The target is CheW, a bacterial chemotaxis protein that couples chemoreceptors to the kinase CheA, here from the Terrabacteria group. The site is mostly β-strand surface, with a hydrophobic patch bordered by polar and charged side chains, and the binder is a helical minibinder of 70 residues.

Target sequence: MENQIVVFKLGREFYGVEIAAVEGIIKMQAITSVPKSPEFVEGVTNLRGTVLPVVDMRKRFGLPAAEETKETRIIVVEMNGLTVGMVVDAVNEVLRVPVEDIEPPSPMVATVDSAFITGIAKVSDRLIILLDLAKVLTLHEQAELTALPAG

Starting binder: SSVFGKLRKIVEEDEEAQQLFRMAKVMLKGNGVRADDRVRRIVEENPNPTPEQLEEIKKELREIIEEANQ

Modelled complex:
């Protein structure tokens, strides 16, 4: 069985999420900060009339902060039954990755905690860190996102 | 939806076109576009694309992706 993934960047590394979890990709738009939210939560934004919690993926993974650029995107995903926007540095492409090209997570390869990772895909000359969207947020963090007020 | 379903079938035998289609789809859906006129035109004009038509479809899909990125 093959995985189709959306490939994106955080810093110098490539990441992937299963396309089945992706509801859309949008440009950055105004995000309303929410008091008392976790630090990695940028806030909420209005997506066609629906309140969308937005998570800064660099902050979630403890990566150095970066300035927003023209390439910065929000990937709208379903994780654990929640619709969440993930701020990423750029969205590159959709790839098909055969299961046999996916290796177990290796601490030598990925700087991000292996708890968030399904595996490492080798595609052409790139390593793509495959995220497990079920594990990116703890149950506590999921509850905090569902409690965010509308804008 | 049905327009995207038809395009999926039109490009199903070309790996690059499939990848471009899927990228264009998620970008259009992210912007709330349910029925893009360019996608509709591709489907109407190319029900059984020749290799030359398939290359033109890929070019149009790249343009859709590029515009959505701006």
């Amino acid at each position: 069985m093959e995985n189709q993934i959306v490939v994106f960047k955080l810093g110098r590394e490539f990441y992937g999420v299963e396309i089945a979890a992706v509801e859309g990709i949008i440009k950055m738009q105004a995000i309303t900060s929410v008091p008392k939210s976790p630090e990695f939560v940028e806030g909420v934004t209005n997506l066609r009339g629906t309140v969308l919690p937005v998570v800064d993926m660099r902050k979630r993974f403890g990566l150095p902060a970066a300035e927003e650029t023209k390439e910065t995107r929000i990937i709208v995903v379903e994780m654990n039954g929640l619709t969440v926007g993930m701020v990423v540095d750029a969205v590159n492409e959709v790839l098909r990755v055969p299961v046999e090209d996916i290796e177990p997570p290796s601490p030598m390869v990925a700087t991000v905690d292996s708890a968030f990772i399904t595996g490492i895909a080798k595609v052409s000359d790139r390593l793509i860190i495959l995220l497990d969207l079920a594990k990116v947020l703890t149950l506590h963090e999921q509850a905090e996102l569902t409690a965010l007020p509308a804008g | 939806s049905s327009v995207f379903g038809k395009l999926r079938k039109i490009v199903e035998e070309d790996e690059e076109a499939q990848q471009l289609f899927r990228m264009a789809k998620v970008m259009l859906k992210g912007n709330g576009v349910r029925a893009d006129d360019r996608v509709r035109r591709i489907v109407e004009e190319n029900p059984n694309p020749t290799p030359e038509q398939l290359e033109e479809i890929k070019k149009e899909l790249r343009e859709i992706i590029e515009e959505a990125n701006q």

At the start, binder helix 2 supplies most of the interface, covering target I19, V22, I25 and V94, while the binder's C-terminus reaches target K27 and R73. All structures and binding outcomes here are computed, and none has been measured. Each mutant is built on and compared with the baseline, meaning the best design so far, and mutations always refer to the binder.

## Mutant 1: R22T+M27F+N31M

Binder R22 hydrogen-bonds to target Q4 and lies against target I19 and V94. Binder M27 grazes target I25, and binder N31 grazes target I26 and R48. With all three replaced, predicted binding is reduced, and the binder cannot be placed reliably. Threonine may be a poor fit because it is short and unfavorable in helices, but the mutations cannot be separated.

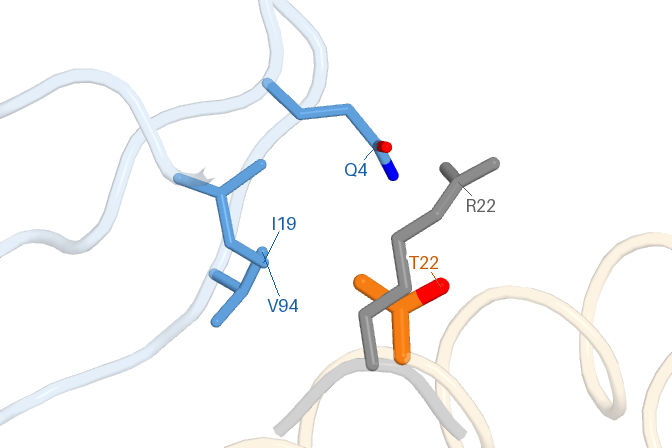
R22T beside target Q4, I19 and V94, with the old side chain in gray, the new one in orange and target residues in blue. Only one of the repeated predictions is pictured each time, with dashes for its possible hydrogen bonds; a bond that most other predictions lack is treated as absent in the text.

## Mutant 2: G30K

Binder G30, late in helix 2, hydrogen-bonds through its backbone to target R48. The lysine mutant is predicted to bind more weakly, and its docking is uncertain. A plausible reason is that glycine lets the helix approach the target closely, where a long side chain would be awkward.

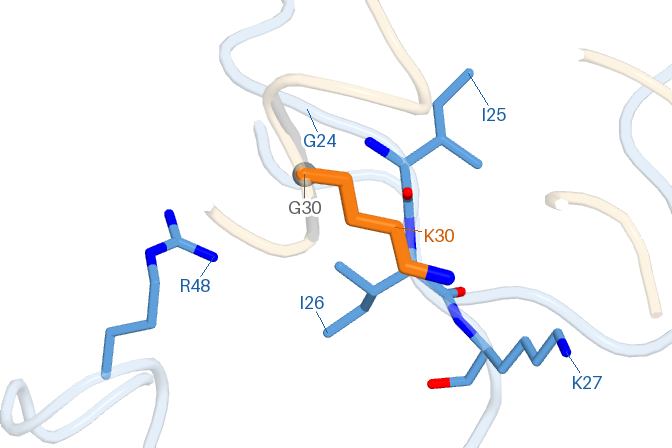
G30K laid onto the baseline pose, near target I25, I26, K27 and R48.

## Mutant 3: E15D+Q18N

Each mutation shortens a helix 2 side chain by one methylene. Binder E15 forms a salt bridge with target R96, while binder Q18 has no consistent partner. Predicted binding is greatly improved, and this becomes the baseline.

Binder N18 now hydrogen-bonds to target Q4, though D15 only brushes target R96. Binder Q19 also gains contact with target V94 and a hydrogen bond to the backbone of target R96. The shorter side chains may let the helix settle against the strands, but neither mutation can be credited alone.

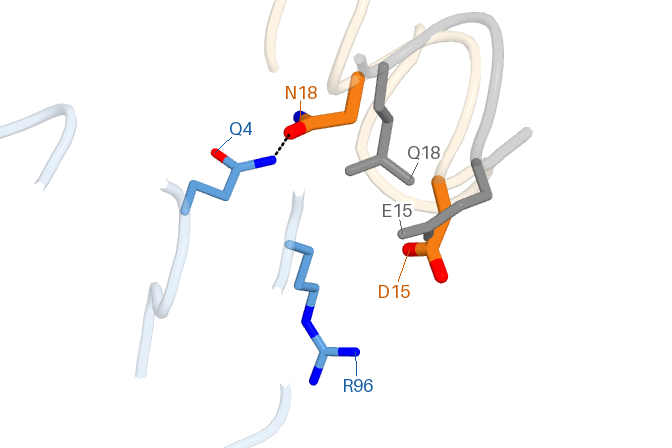
E15D+Q18N with target Q4 and R96.

## Mutant 4: M23L+G30K

Binder M23 rests on target I25, V91, E93 and V94, and G30 has its backbone bond to target R48. The pair sharply reduces predicted binding and leaves no dependable model of the complex. G30K was already unfavorable alone, so leucine's share is unknown, although its branched side chain may follow this surface less well than flexible methionine.

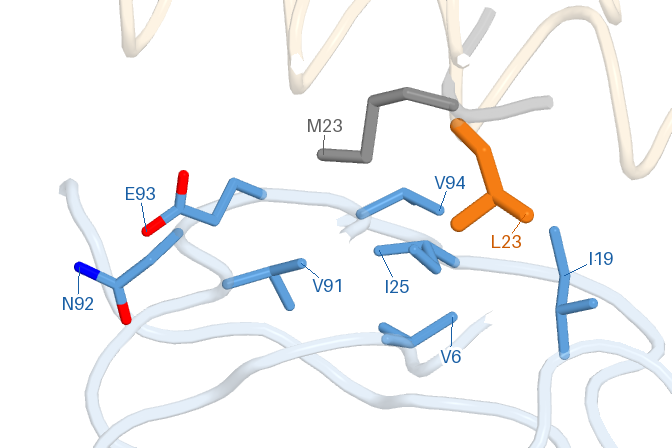
M23L among target I25, V91, E93 and V94.

## Mutant 5: K25L

Binder K25 sits in helix 2 without any persistent target contact. With leucine there, the binder is predicted to bind more tightly, and the mutation is carried forward. L25 has no persistent partner either, so the contacts do not explain the gain. An effect on the binder's own fold or charge is possible.

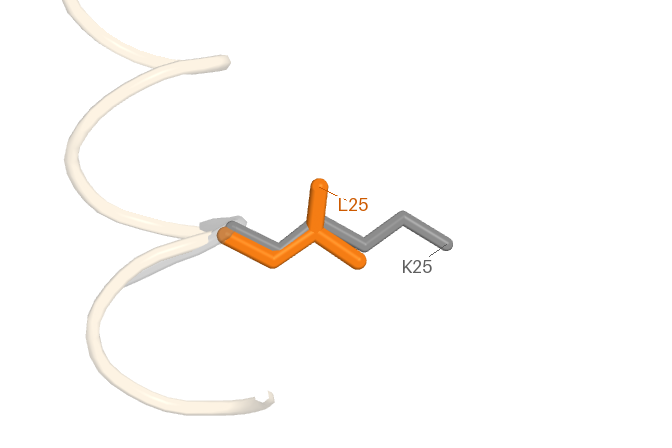
K25L, with no target residue close enough to be drawn.

## Mutant 6: D15A+Q19F+V26Y

Binder D15 lightly touches target R96, and binder Q19 lies on target V94 and L95 while bonding to the R96 backbone. Binder V26 nestles against target I19, V22 and I25, sharing a backbone-to-backbone hydrogen bond with I25. Predicted binding falls steeply, and no reliable arrangement emerges. Phenylalanine cannot make glutamine's side-chain hydrogen bond, and tyrosine may be too large for valine's place, but the blame cannot be divided.

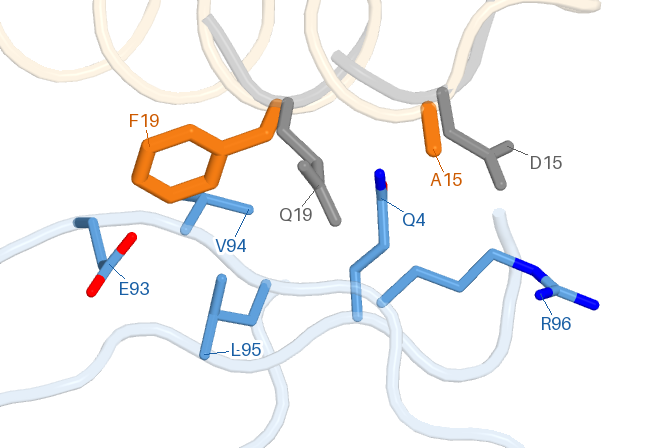
Q19F and D15A laid onto the baseline pose, near target V94, L95 and R96.

## Mutant 7: R22H+G30I

Binder R22 bonds to target Q4 and covers target I19 and V94, while the G30 backbone bonds to target R48. This mutant is predicted to bind much more weakly.

H22 still touches the same residues but loses the hydrogen bond. I30 keeps the backbone bond and adds contact with target E23, G24, I26, L47 and V76, and binder M27 settles on target I25. The added contact does not pay off, perhaps because of the lost bond or strain from fitting isoleucine into glycine's place.

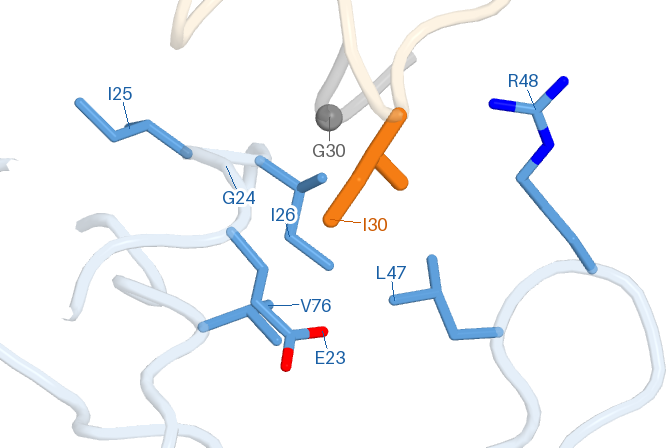
G30I among target E23, G24, I26, L47, R48 and V76.

## Mutant 8: R22E+N31D+N69D

Binder R22 again starts against target Q4, I19 and V94, and N31 skims target I26 and R48. Binder N69, in helix 4, hydrogen-bonds to target R73 through backbone and side chain. Predicted binding is improved, and all three mutations join the baseline.

E22 loses the bond to target Q4 but still covers I19 and V94, and D31 just reaches target R48. D69 keeps its backbone bond and forms a salt bridge with target R73. Elsewhere, binder N18 and the backbone of binder E12 gain hydrogen bonds to target R96. Extra negative charge probably suits a site bordered by arginines, though no single mutation is isolated.

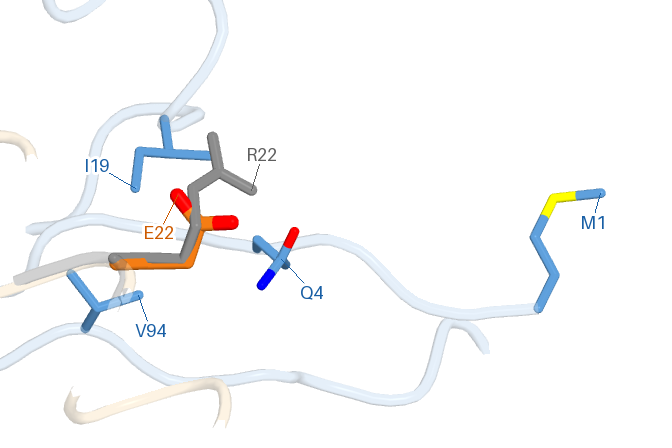
R22E with target M1, Q4, I19 and V94.

## Mutant 9: K29I

Binder K29, in helix 2, makes a backbone hydrogen bond to target R48. Isoleucine causes a large drop in predicted binding, and the binder's position becomes uncertain. That bond does not itself require lysine, so the cause may be a β-branched side chain disturbing the helix, or the missing charge.

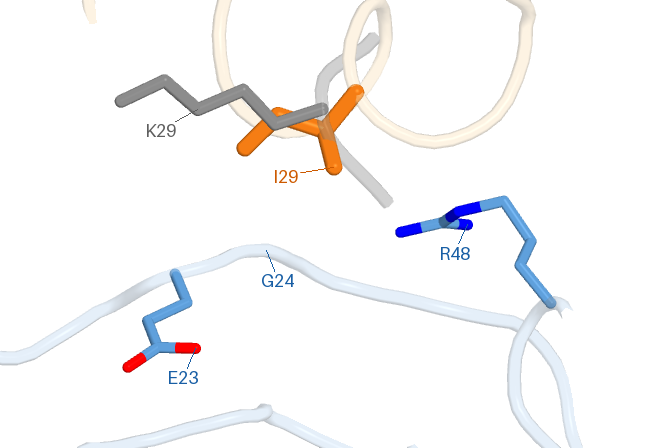
K29I laid onto the baseline pose, near target E23, G24 and R48.

## Mutant 10: M27F+G32A

Binder M27 has only glancing contact with target I25, as does G32, in the loop after helix 2, with target R48. Predicted binding is greatly reduced, with no trustworthy placement. Such light contacts explain little. The ring may crowd the interface, or the loop may need glycine's backbone freedom.

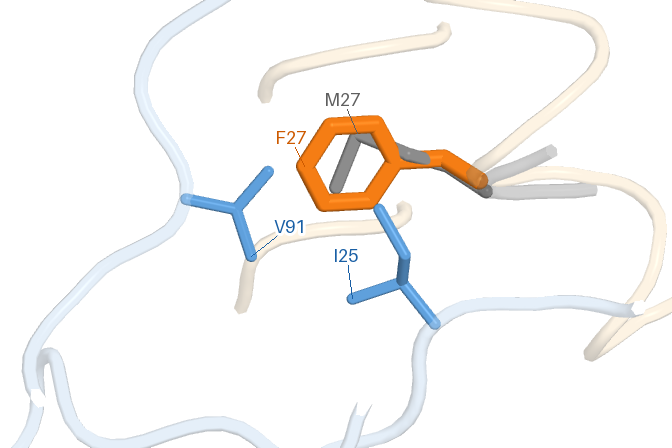
M27F beside target I25 and V91.

## Mutant 11: E12D+V26I+G32E

Binder E12, in helix 1, bonds through its backbone to target R96. Binder V26 sits on target I19, V22 and I25, and G32 brushes target R48. The mutant is predicted to bind far more weakly and has no well-defined pose. Even one extra carbon might overfill position 26, but the shorter acid or the loss of the loop glycine could equally be responsible.

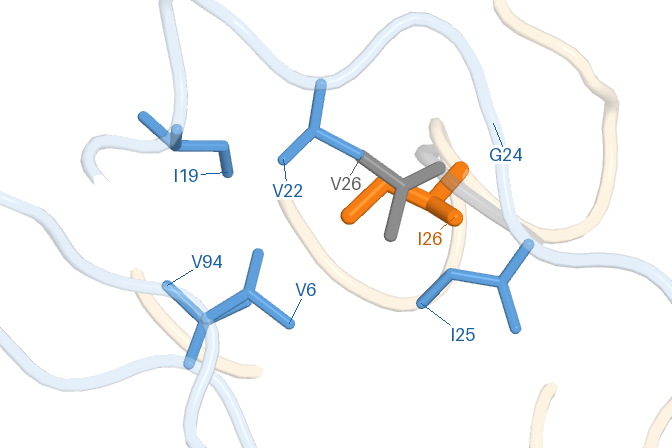
V26I laid onto the baseline pose, among target I19, V22, I25 and V94.

## Mutant 12: K29H

Histidine replaces binder K29, whose backbone bonds to target R48. Predicted binding is much reduced, and the complex cannot be modelled with confidence. Histidine is not β-branched, so branching cannot explain both this and K29I. Both, however, give up a long, flexible, positively charged side chain, which may be what matters.

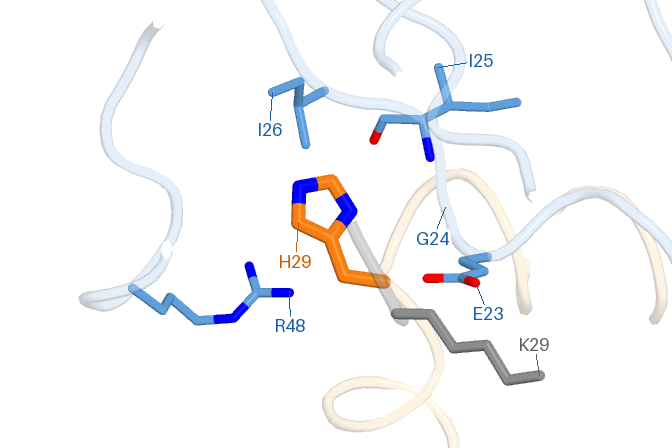
K29H laid onto the baseline pose, near target E23, G24 and R48.

## Mutant 13: E12F

This puts an aromatic ring at binder E12, which has a backbone hydrogen bond to target R96. The result is a large loss of predicted binding.

F12 finds no lasting contact, and binder N18 loses its hydrogen bonds to target Q4 and R96. Binder D15 also no longer sits by the like charge of target E2, but that does not compensate. Glutamate may help hold this end of the binder near target R96.

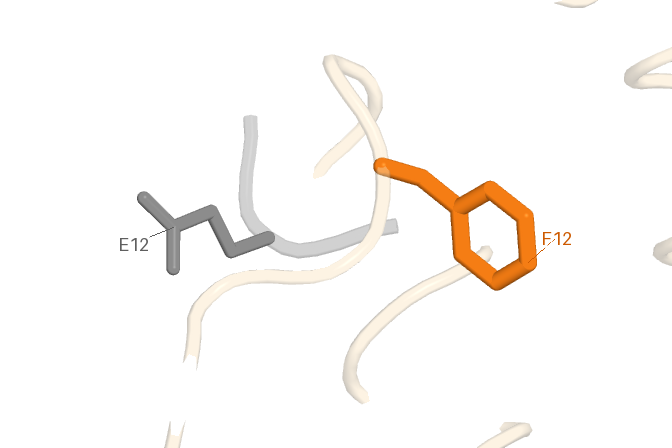
E12F with the old binder laid onto the new pose and no target residue close enough to be drawn.

## Mutant 14: N18Q

Binder N18 hydrogen-bonds to target Q4 and R96 and also leans on R96. Restoring the starting glutamine strongly reduces predicted binding.

Q18 still touches target R96, but the hydrogen bonds are gone, as is the close approach of binder D15 to target E2. Since the amide group is the same, reach is the likely issue. This suggests that Q18N contributed to the gain in mutant 3.

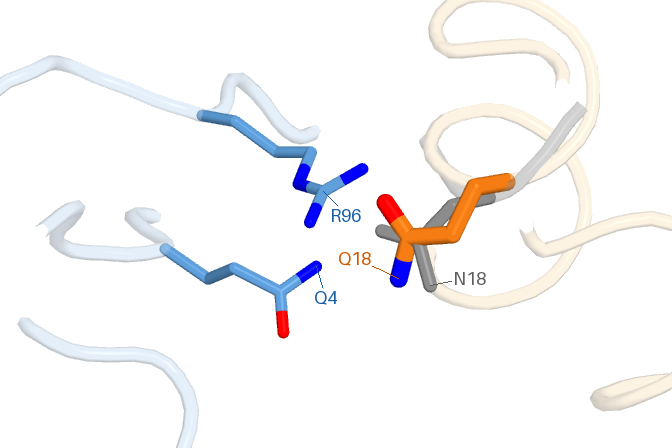
N18Q with target Q4 and R96.

## Mutant 15: D15G+E22A+D69A

Binder D15 now forms a salt bridge with target R96, E22 covers target I19 and V94, and D69 pairs with target R73. Without these acids, the binder is predicted to bind much more weakly, and its placement is unresolved. Lost salt bridges, lost packing and a helix loosened by glycine could all contribute.

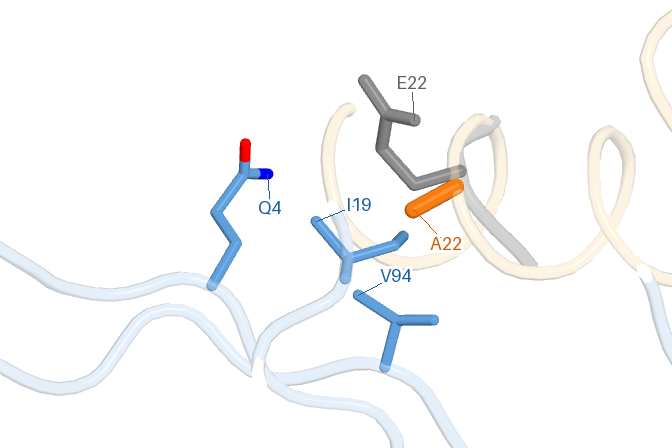
E22A laid onto the baseline pose, near target Q4, I19 and V94.

## Mutant 16: Q19L

Binder Q19 lies across target V94 and L95 and hydrogen-bonds to the backbone of target R96. Predicted binding drops sharply with leucine, and no convincing pose remains. Leucine offers hydrophobic surface but no side-chain hydrogen bond, like the phenylalanine in mutant 6, so the amide probably helps align the helix with the strand.

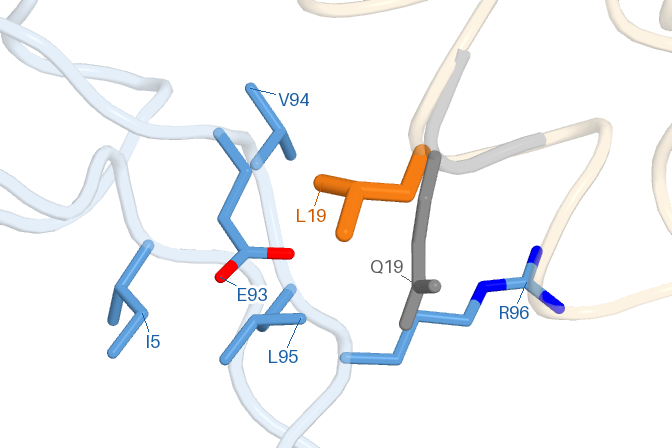
Q19L laid onto the baseline pose, beside target V94, L95 and R96.

## Mutant 17: K29R

Arginine takes the place of binder K29, with its backbone bond to target R48. Predicted binding is reduced, though less severely than with isoleucine or histidine. R29 retains that bond, so the contacts do not account for the loss. A long, positive side chain seems helpful here, with lysine perhaps the better shape.

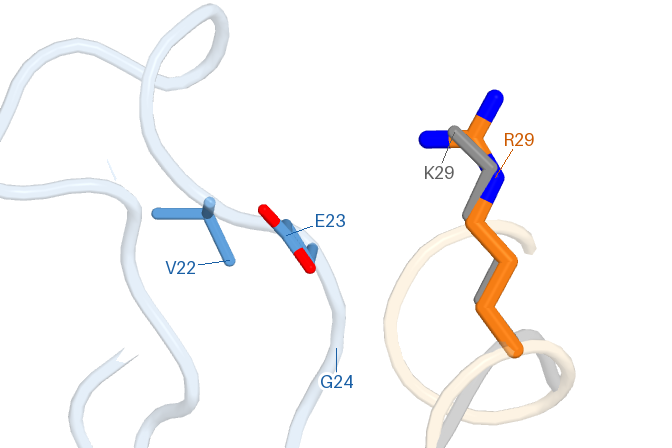
K29R near target V22, E23 and G24.

## Mutant 18: E12D+N18Q

The backbone of binder E12 bonds to target R96, and binder N18 bonds to target Q4 and R96. Together the mutations greatly reduce predicted binding and leave the docking in doubt. N18Q was very costly alone, so this says little about aspartate at position 12.

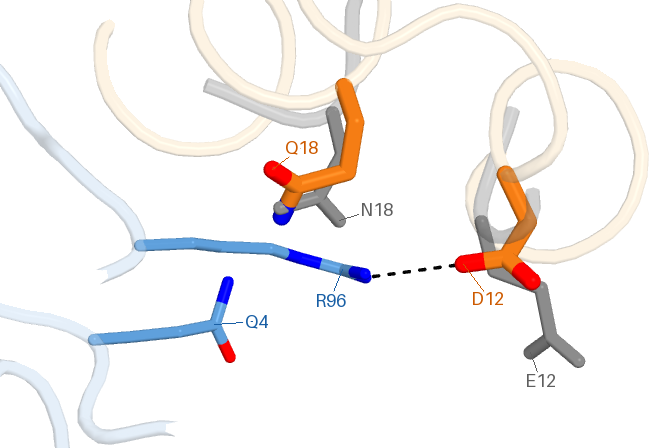
N18Q and E12D with target Q4 and R96.

## Mutant 19: D15W+N18Y+Q19M

Binder D15, N18 and Q19 all engage target R96, with N18 also reaching target Q4 and Q19 covering target V94 and L95. This mutant is predicted to bind far more weakly, and its bound position is unclear. The larger, less polar side chains probably cannot reproduce the compact polar network, although their separate effects are unknown.

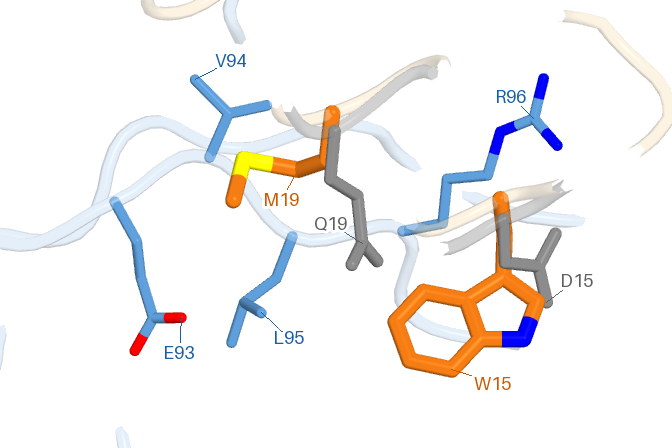
Q19M and D15W laid onto the baseline pose, near target E93, V94, L95 and R96.

## The best design and what the target favors

Mutant 8 is the best design overall, carrying E15D+Q18N+R22E+K25L+N31D+N69D. Its predicted binding is greatly improved over the start, and its interface is modelled with confidence.

Final binder: SSVFGKLRKIVEEDDEANQLFEMALVMLKGDGVRADDRVRRIVEENPNPTPEQLEEIKKELREIIEEADQ

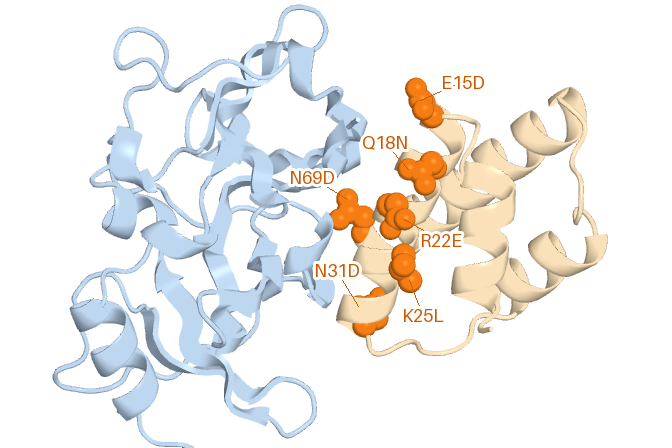
The whole final complex, with the target in pale blue, the binder in pale orange and side chains that differ from the start as orange spheres.

The predictions favor a helix that lays moderately sized hydrophobic side chains on the target patch formed by I19, V22, I25, V91 and V94. Binder M23 and V26 fill that role, helped by E22. Their replacements were only tried in combination, so the exact preferences there are tentative.

The evidence is firmer around target Q4 and R96, where single mutants support glutamate at binder position 12, the short amide of asparagine at 18 and a hydrogen-bonding glutamine at 19. Aspartates at 15 and 69 add salt bridges to target R96 and R73, though neither was tested alone. Near target R48, the predictions favor lysine at 29 and glycine at 30, both bonding through the backbone. Leucine is preferred to lysine at 25, despite making no steady contact.

The changes to avoid, on these predictions, are adding bulk at binder G30, replacing K29, lengthening N18 and trading the polar residues around target R96 for hydrophobic ones. Larger residues at binder positions 26, 27 and 32 also look risky, although that evidence comes only from combined mutations.